User: The target is profilin from Eutreptiella gymnastica.

Target sequence: MSWQDYVDTNLVGSGHCHYAAIIGVDGGGVWAKSEGWAIEADCPAIVEAMTKSPDDLFAAGLKLGTKKFFTIQAENNSFYGKCGTDGLAMACSKQAIVIGYHGEGPTGPNCKIVVEQIRDYLLGVGY

Starting nanobody, numbered sequentially along the chain: QVQLQESGGGLVQAGGSLRLSCAASGRTFIIKAMGWFRQAPGKEREFVAAVNWGSGVTYYADSVKGRFTISRDNAKNTVFLQMNSLKPEDTAVYYCAGGNSFLLTPAEGEYDYWGKGTQVTVSS

Predicted starting complex, target first:
């Protein structure tokens, strides 16, 4: 299964993520992402937020482009935040950050669950 | 607990078709993904196909793409494998698998429930 397959089949294809990406913890390089999702400029800030003190994420949330995501949950190397009806889930493995974004809809818990399930799988296979 | 029961296996000539079914029973609401694996004599069990229970999105092994189609009927808690253009190398015991995870993966350790298997034999 390719990195793009994880994004397209297992994240977006789950029906709980509108956009998704997998990026490296080492510098924020994009391993795979949804076509048309302009996340590259935000990747260094994502890496800093996820690999630095979780207290900063808990207190401040995360800005992605022009959207500020207020922290709902930030623990166990995971983040879930909301900007209006939009949600952002991120989970950090040994080498990667798995990212899922959802727009309007009742899917926030499942978006977080899917992101975390993929992160946990990557940890189990050495990533 | 979840129980999986395969059916539809049998003997078929090369080039023929078979349709496998897998009925799930018990606590089926916890199943997020279903798939098929197969094991030929003397070989490791290998991934065939999987489907996301909610979205219906699918993932296939390269060896079966274009020949096999996985589908599901959520109302009947049943997954199907339509196998077309069968080859002798498709001869195996076919196992239904179900998982509590949304992950569609070739890794059999990610599937929590397994059927007893059904034999498919493709004669030349």
């Amino acid at each position: 299964m390719s990195w793009q397959d994880y994004v397209d089949t297992n994240l977006v294809g789950s029906g709980h993520c509108h956009y998704a990406a997998i990026i490296g913890v080492d510098g924020g390089g994009v391993w795979a992402k949804s076509e048309g999702w302009a996340i590259e400029a935000d990747c260094p800030a994502i890496v800093e937020a996820m690999t630095k003190s979780p207290d900063d994420l808990f207190a401040a949330g995360l800005k992605l482009g022009t959207k500020k995501f207020f922290t709902i949950q930030a623990e166990n190397n995971s983040f879930y935040g909301k900007c209006g009806t939009d949600g952002l889930a991120m989970a950090c493995s040994k080498q990667a950050i798995v990212i899922g974004y959802h727009g309007e809809g009742p899917t926030g818990p499942n978006c977080k669950i899917v992101v975390e399930q993929i992160r946990d799988y990557l940890l189990g296979v050495g990533y | 607990q979840v129980q999986l029961q395969e059916s539809g296996g049998g003997l078929v000539q090369a080039g023929g078709s078979l349709r496998l079914s897998c009925a799930a029973s018990g606590r089926t609401f916890i199943i997020k993904a279903m798939g098929w694996f197969r094991q030929a004599p003397g070989k490791e069990r290998e991934f065939v196909a999987a489907v996301n229970w909610g979205s219906g999105v699918t993932y296939y092994a390269d060896s079966v793409k274009g020949r096999f189609t996985i589908s599901r009927d959520n109302a009947k808690n049943t997954v199907f494998l339509q196998m077309n253009s069968l080859k002798p190398e498709d001869t195996a015991v076919y196992y239904c698998a179900g998982g509590n995870s949304f992950l569609l993966t070739p890794a059999e350790g990610e599937y929590d429930y397994w059927g007893k298997g059904t034999q498919v034999t493709v004669s030349s």

All structures and binding effects here are computational predictions, with no experimental measurements involved.

The first step is Y59T in the binder's CDR2. What happens?

Expert: Y59T is predicted to bind much more weakly. The tyrosine rests against target M1, whereas the threonine variant has no reliable bound arrangement. A short, branched side chain probably cannot replace the ring's reach and surface. The starting design remains the reference.

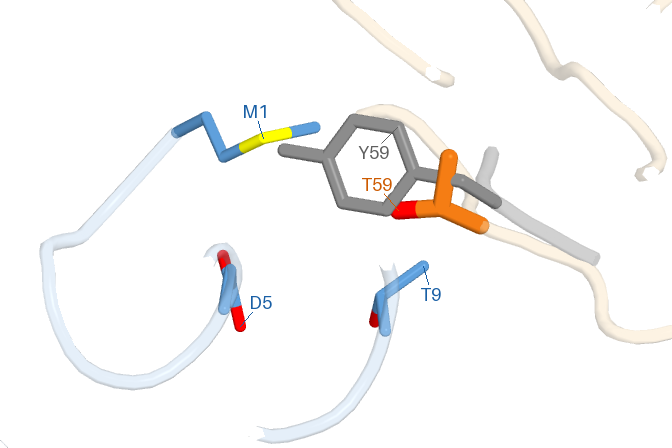
Y59T is shown near target M1, D5 and T9, with the old side chain gray, the new one orange and target residues blue. Each close-up shows one of several predicted models, with close polar atoms joined by dashes; only those that persist from model to model count as bonds in the text.

User: What about S101R in CDR3?

Expert: It is expected to enhance affinity and becomes the reference. Serine only grazes target Q117, while the longer arginine lies against it, plausibly adding contact surface that suits a polar neighbor. Binder P106 also gains contact with target M1.

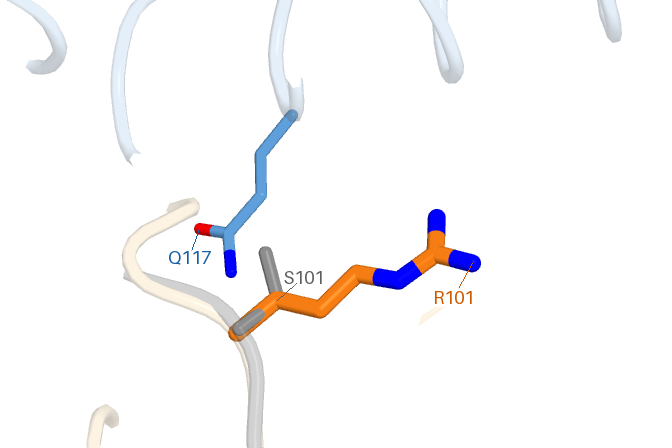
S101R is shown with target Q117.

User: And L103M, in the same loop?

Expert: Predicted binding is about the same, so leucine stays. In the reference it contacts target Y121, and methionine reaches N10 and I118 as well. Both side chains are hydrophobic, and the wider contact brings no clear gain.

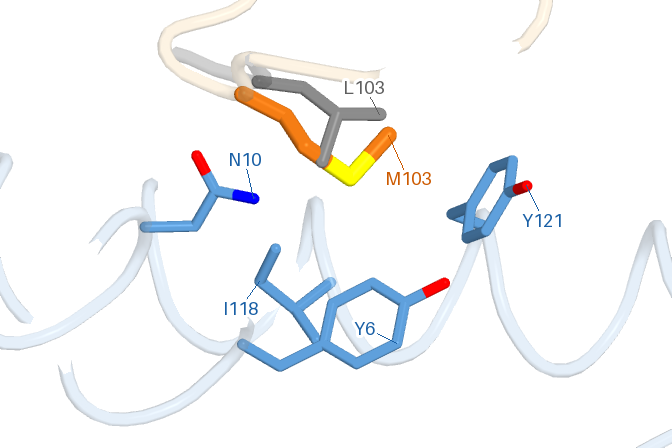
L103M is shown with target Y6, N10, I118 and Y121.

User: How does T58Y in CDR2 fare?

Expert: It is computed to be strongly unfavorable and is dropped. Threonine only brushes target T9, yet tyrosine leaves the complex poorly defined. So little contact does not explain the loss, though the bulky ring might disturb the binder's own structure.

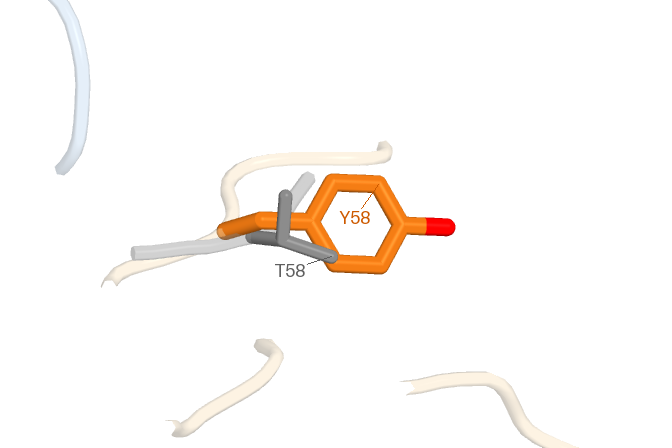
T58Y is laid onto the reference's pose, with no target residue close enough to draw.

User: What does S55T/L104A do?

Expert: The pair is predicted to bind far worse, and neither replacement is kept. S55 in CDR2 hydrogen-bonds to the backbone of target G13. L104 in CDR3 touches target T9 and hydrogen-bonds to N10 through its own backbone. The variant's placement is uncertain, and this step cannot separate the two effects.

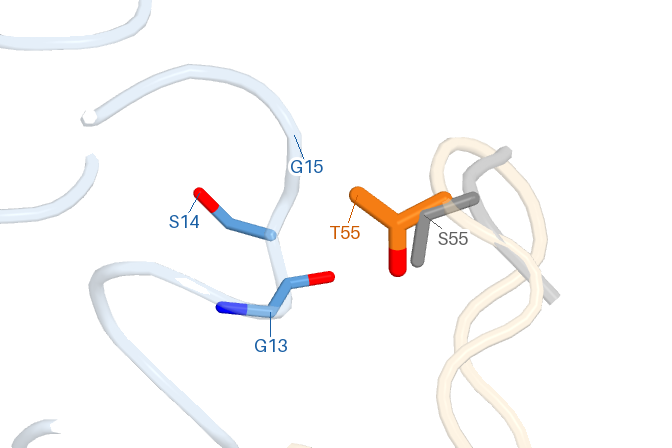
S55T is laid onto the reference's pose beside target G13, S14 and G15.

User: And L104A alone?

Expert: This is predicted to weaken binding greatly, with no dependable pose, so leucine stays. Alanine retains the backbone group that bonds to target N10, suggesting that leucine's side chain helps hold the loop in position. L104A could therefore account for the previous loss, leaving the effect of S55T unknown.

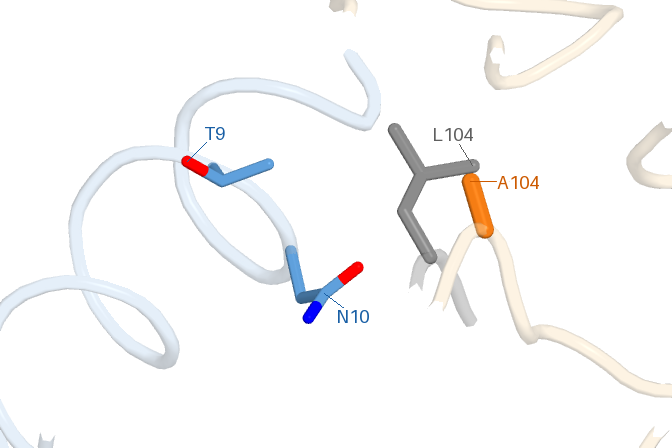
L104A is laid onto the reference's pose beside target T9 and N10.

User: What comes of V57S in CDR2?

Expert: A large drop in affinity is expected, and the replacement is discarded. Valine sits against target T9 and G13, but serine yields no clear binding mode. Glycine leaves the target backbone accessible, and a compact nonpolar side chain probably covers it better than a small polar one.

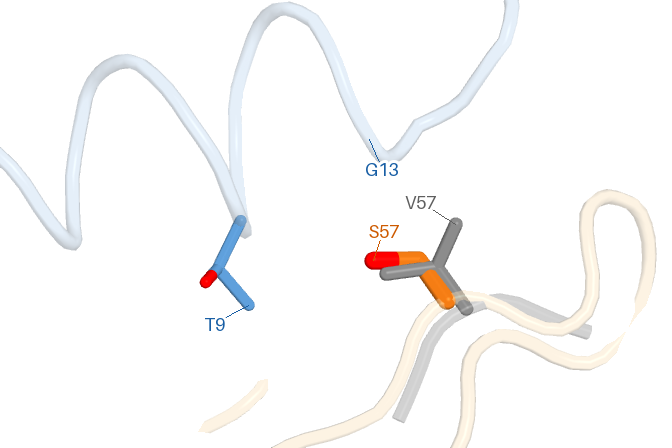
V57S is shown with target T9 and G13.

User: How about R101M?

Expert: R101M is predicted to bind much worse, so arginine remains. Its contact with target Q117 gives way to an unresolved interface. Since serine also supports a modelled complex, polarity may matter here as well as length.

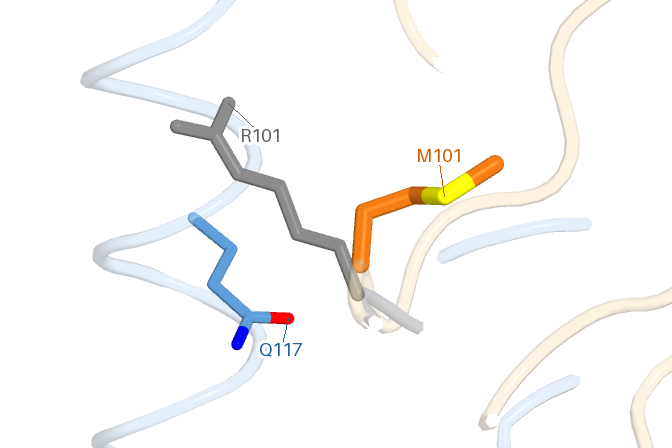
R101M is laid onto the reference's pose beside target Q117.

User: What is the result of Y59H/F102Y?

Expert: Together they are computed to be highly unfavorable and are set aside. Y59 contacts target M1, while F102 in CDR3 nestles against target H16, I113 and V114 and makes a backbone hydrogen bond to Q117. The variant cannot be placed reliably. A smaller ring at 59 or an added hydroxyl at the largely nonpolar site around 102 could be responsible.

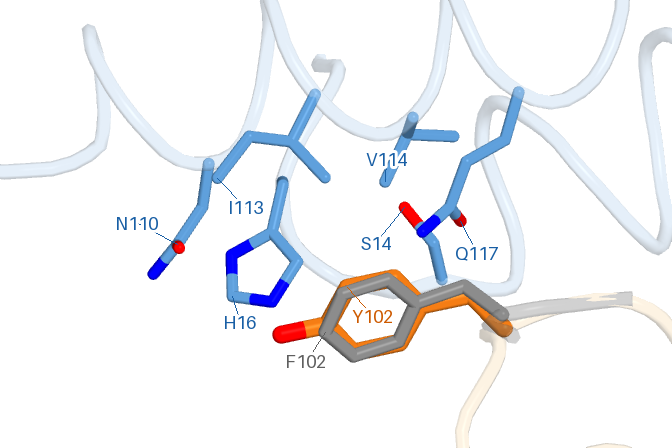
F102Y is shown with target S14, H16, N110, I113, V114 and Q117.

User: And Y59M?

Expert: Methionine is expected to reduce affinity sharply, so tyrosine is retained. No trustworthy pose replaces the one with Y59 against target M1. Taken with threonine, this suggests a need for a broad aromatic face that a flexible hydrophobic chain cannot supply.

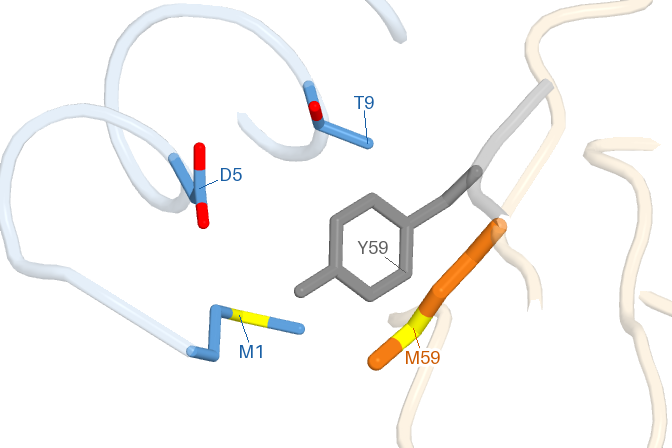
Y59M is shown with target M1, D5 and T9.

User: What happens with L104I?

Expert: It is predicted to bind far more weakly and is not adopted. Leucine's contacts with target T9 and N10 can no longer be established. Isoleucine has the same size but branches nearer the backbone, so shape appears to matter.

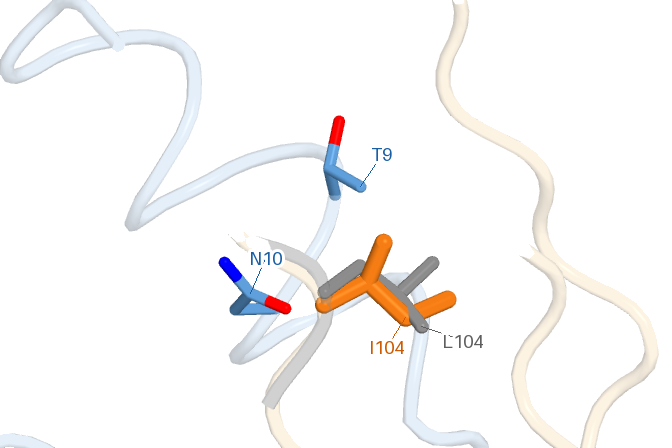
L104I is laid onto the reference's pose beside target T9 and N10.

User: And L104N?

Expert: Asparagine is also computed to be very unfavorable, leaving the reference unchanged and the variant's fit at target T9 and N10 uncertain. It branches like leucine but is polar. The three replacements together suggest that both leucine's shape and its hydrophobicity count.

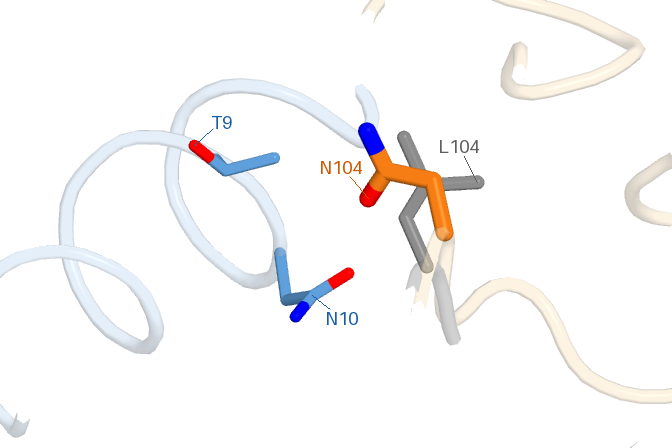
L104N is laid onto the reference's pose beside target T9 and N10.

User: What does L103S do?

Expert: It is predicted to weaken binding severely and is rejected. Leucine leans on target Y121, while the serine variant has no convincing pose. Because methionine is tolerated, the likely requirement is a sizeable nonpolar side chain against that ring.

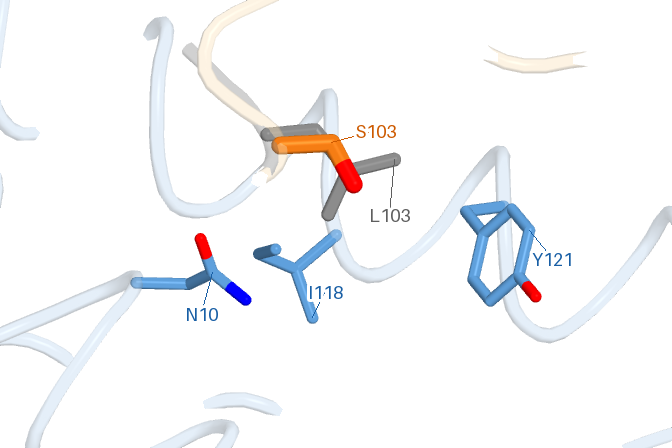
L103S is laid onto the reference's pose beside target N10, I118 and Y121.

User: How does S55G turn out?

Expert: Much weaker binding is predicted, so serine stays. Glycine removes the hydroxyl available to bond with the backbone of target G13 and makes CDR2 more flexible. Either change could explain why the bound position becomes uncertain.

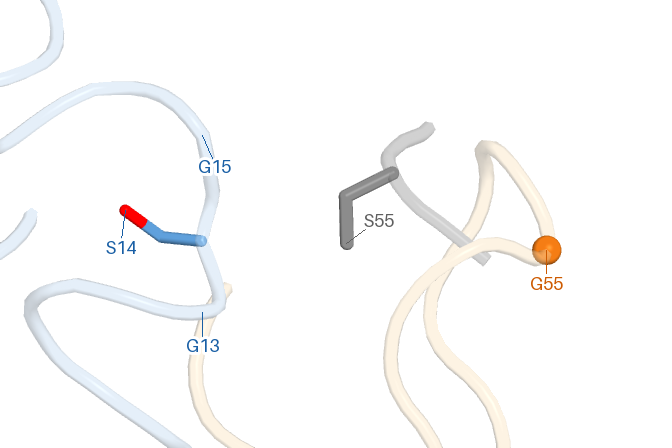
S55G is laid onto the reference's pose beside target G13, S14 and G15.

User: What about S55M/L103K?

Expert: This combination is expected to reduce affinity greatly and is not carried forward. Methionine lacks the hydroxyl suited to target G13, and lysine brings a charge to where leucine meets target Y121. The complex is poorly defined, and either replacement or both may be the cause.

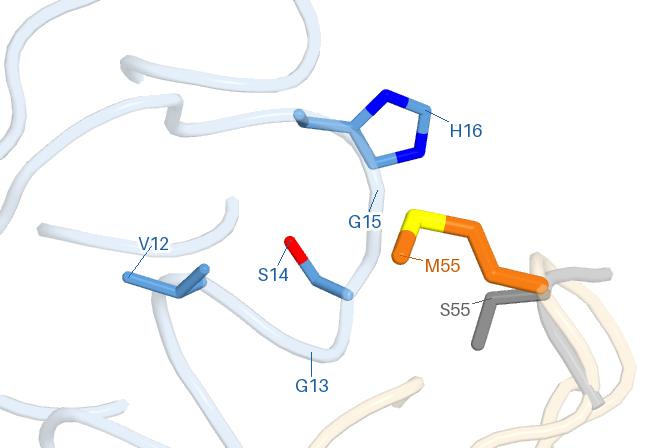
S55M is laid onto the reference's pose beside target V12, G13, S14, G15 and H16.

User: And A107R in CDR3?

Expert: A107R is predicted to bind more tightly and becomes the reference. Alanine scarcely reaches target Y121, whereas arginine lies against both Y121 and V125, probably helped by its long chain and flat tip. Binder T105 gains a hydrogen bond to Y121. Meanwhile L104 loses contact with target T9, so that contact alone seems unlikely to explain the preference for leucine.

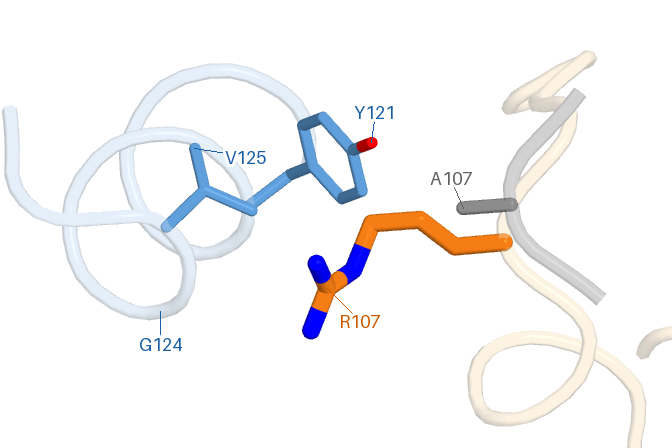
A107R is shown with target Y121, G124 and V125.

User: What is the effect of G99S/L103M?

Expert: The pair is predicted to strengthen binding and becomes the reference. Position 99 in CDR3 has no persistent target contact as glycine or serine. At 103, leucine now touches target N10 and Y121, while methionine meets Y6, I118 and Y121. Serine may stiffen the loop, and methionine may fill the hydrophobic patch better. L103M alone makes little difference before A107R is present, but it is untested alone here, so neither replacement can take the credit.

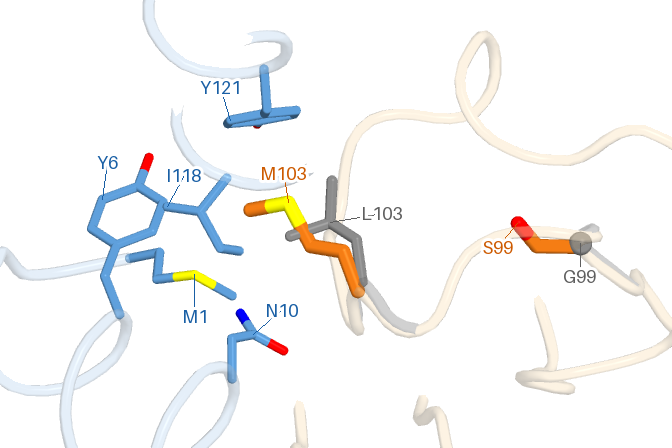
G99S/L103M is shown with target M1, Y6, N10, I118 and Y121.

User: Which design is best overall?

Expert: The one carrying G99S/S101R/L103M/A107R, which is predicted to bind far better than the start and has a confidently modelled interface.

Final sequence: QVQLQESGGGLVQAGGSLRLSCAASGRTFIIKAMGWFRQAPGKEREFVAAVNWGSGVTYYADSVKGRFTISRDNAKNTVFLQMNSLKPEDTAVYYCAGSNRFMLTPREGEYDYWGKGTQVTVSS

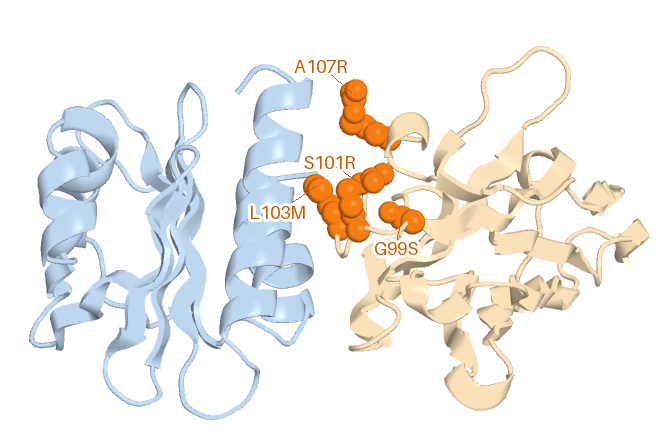
The whole final complex shows the target in pale blue, the binder in pale orange and the side chains that differ from the start as orange spheres.

User: What does this target want from a binder?

Expert: The predictions favor a hydrophobic CDR3 center set against the target's helices. Binder F102 covers target H16, I113 and V114, and M103 meets Y6, I118 and Y121, with leucine also workable at 103. The backbones of binder F102 and L104 hydrogen-bond to target Q117 and N10, and leucine is preferred over every alternative tried at 104.

Around that center, the predictions favor arginine at 101 against target Q117 and at 107 against Y121 and V125. Binder T105 and E110 also engage Y121, while S99 is supported only together with M103. In CDR2, they favor serine at 55 for the bond to target G13, compact nonpolar valine at 57 over T9 and G13, and tyrosine at 59 against M1 and T9.

The changes to avoid, by these predictions, are serine at 57 or 103, glycine at 55, a bulky tyrosine at 58, loss of the ring at 59, methionine at 101, and shrinking, reshaping or adding polarity to L104.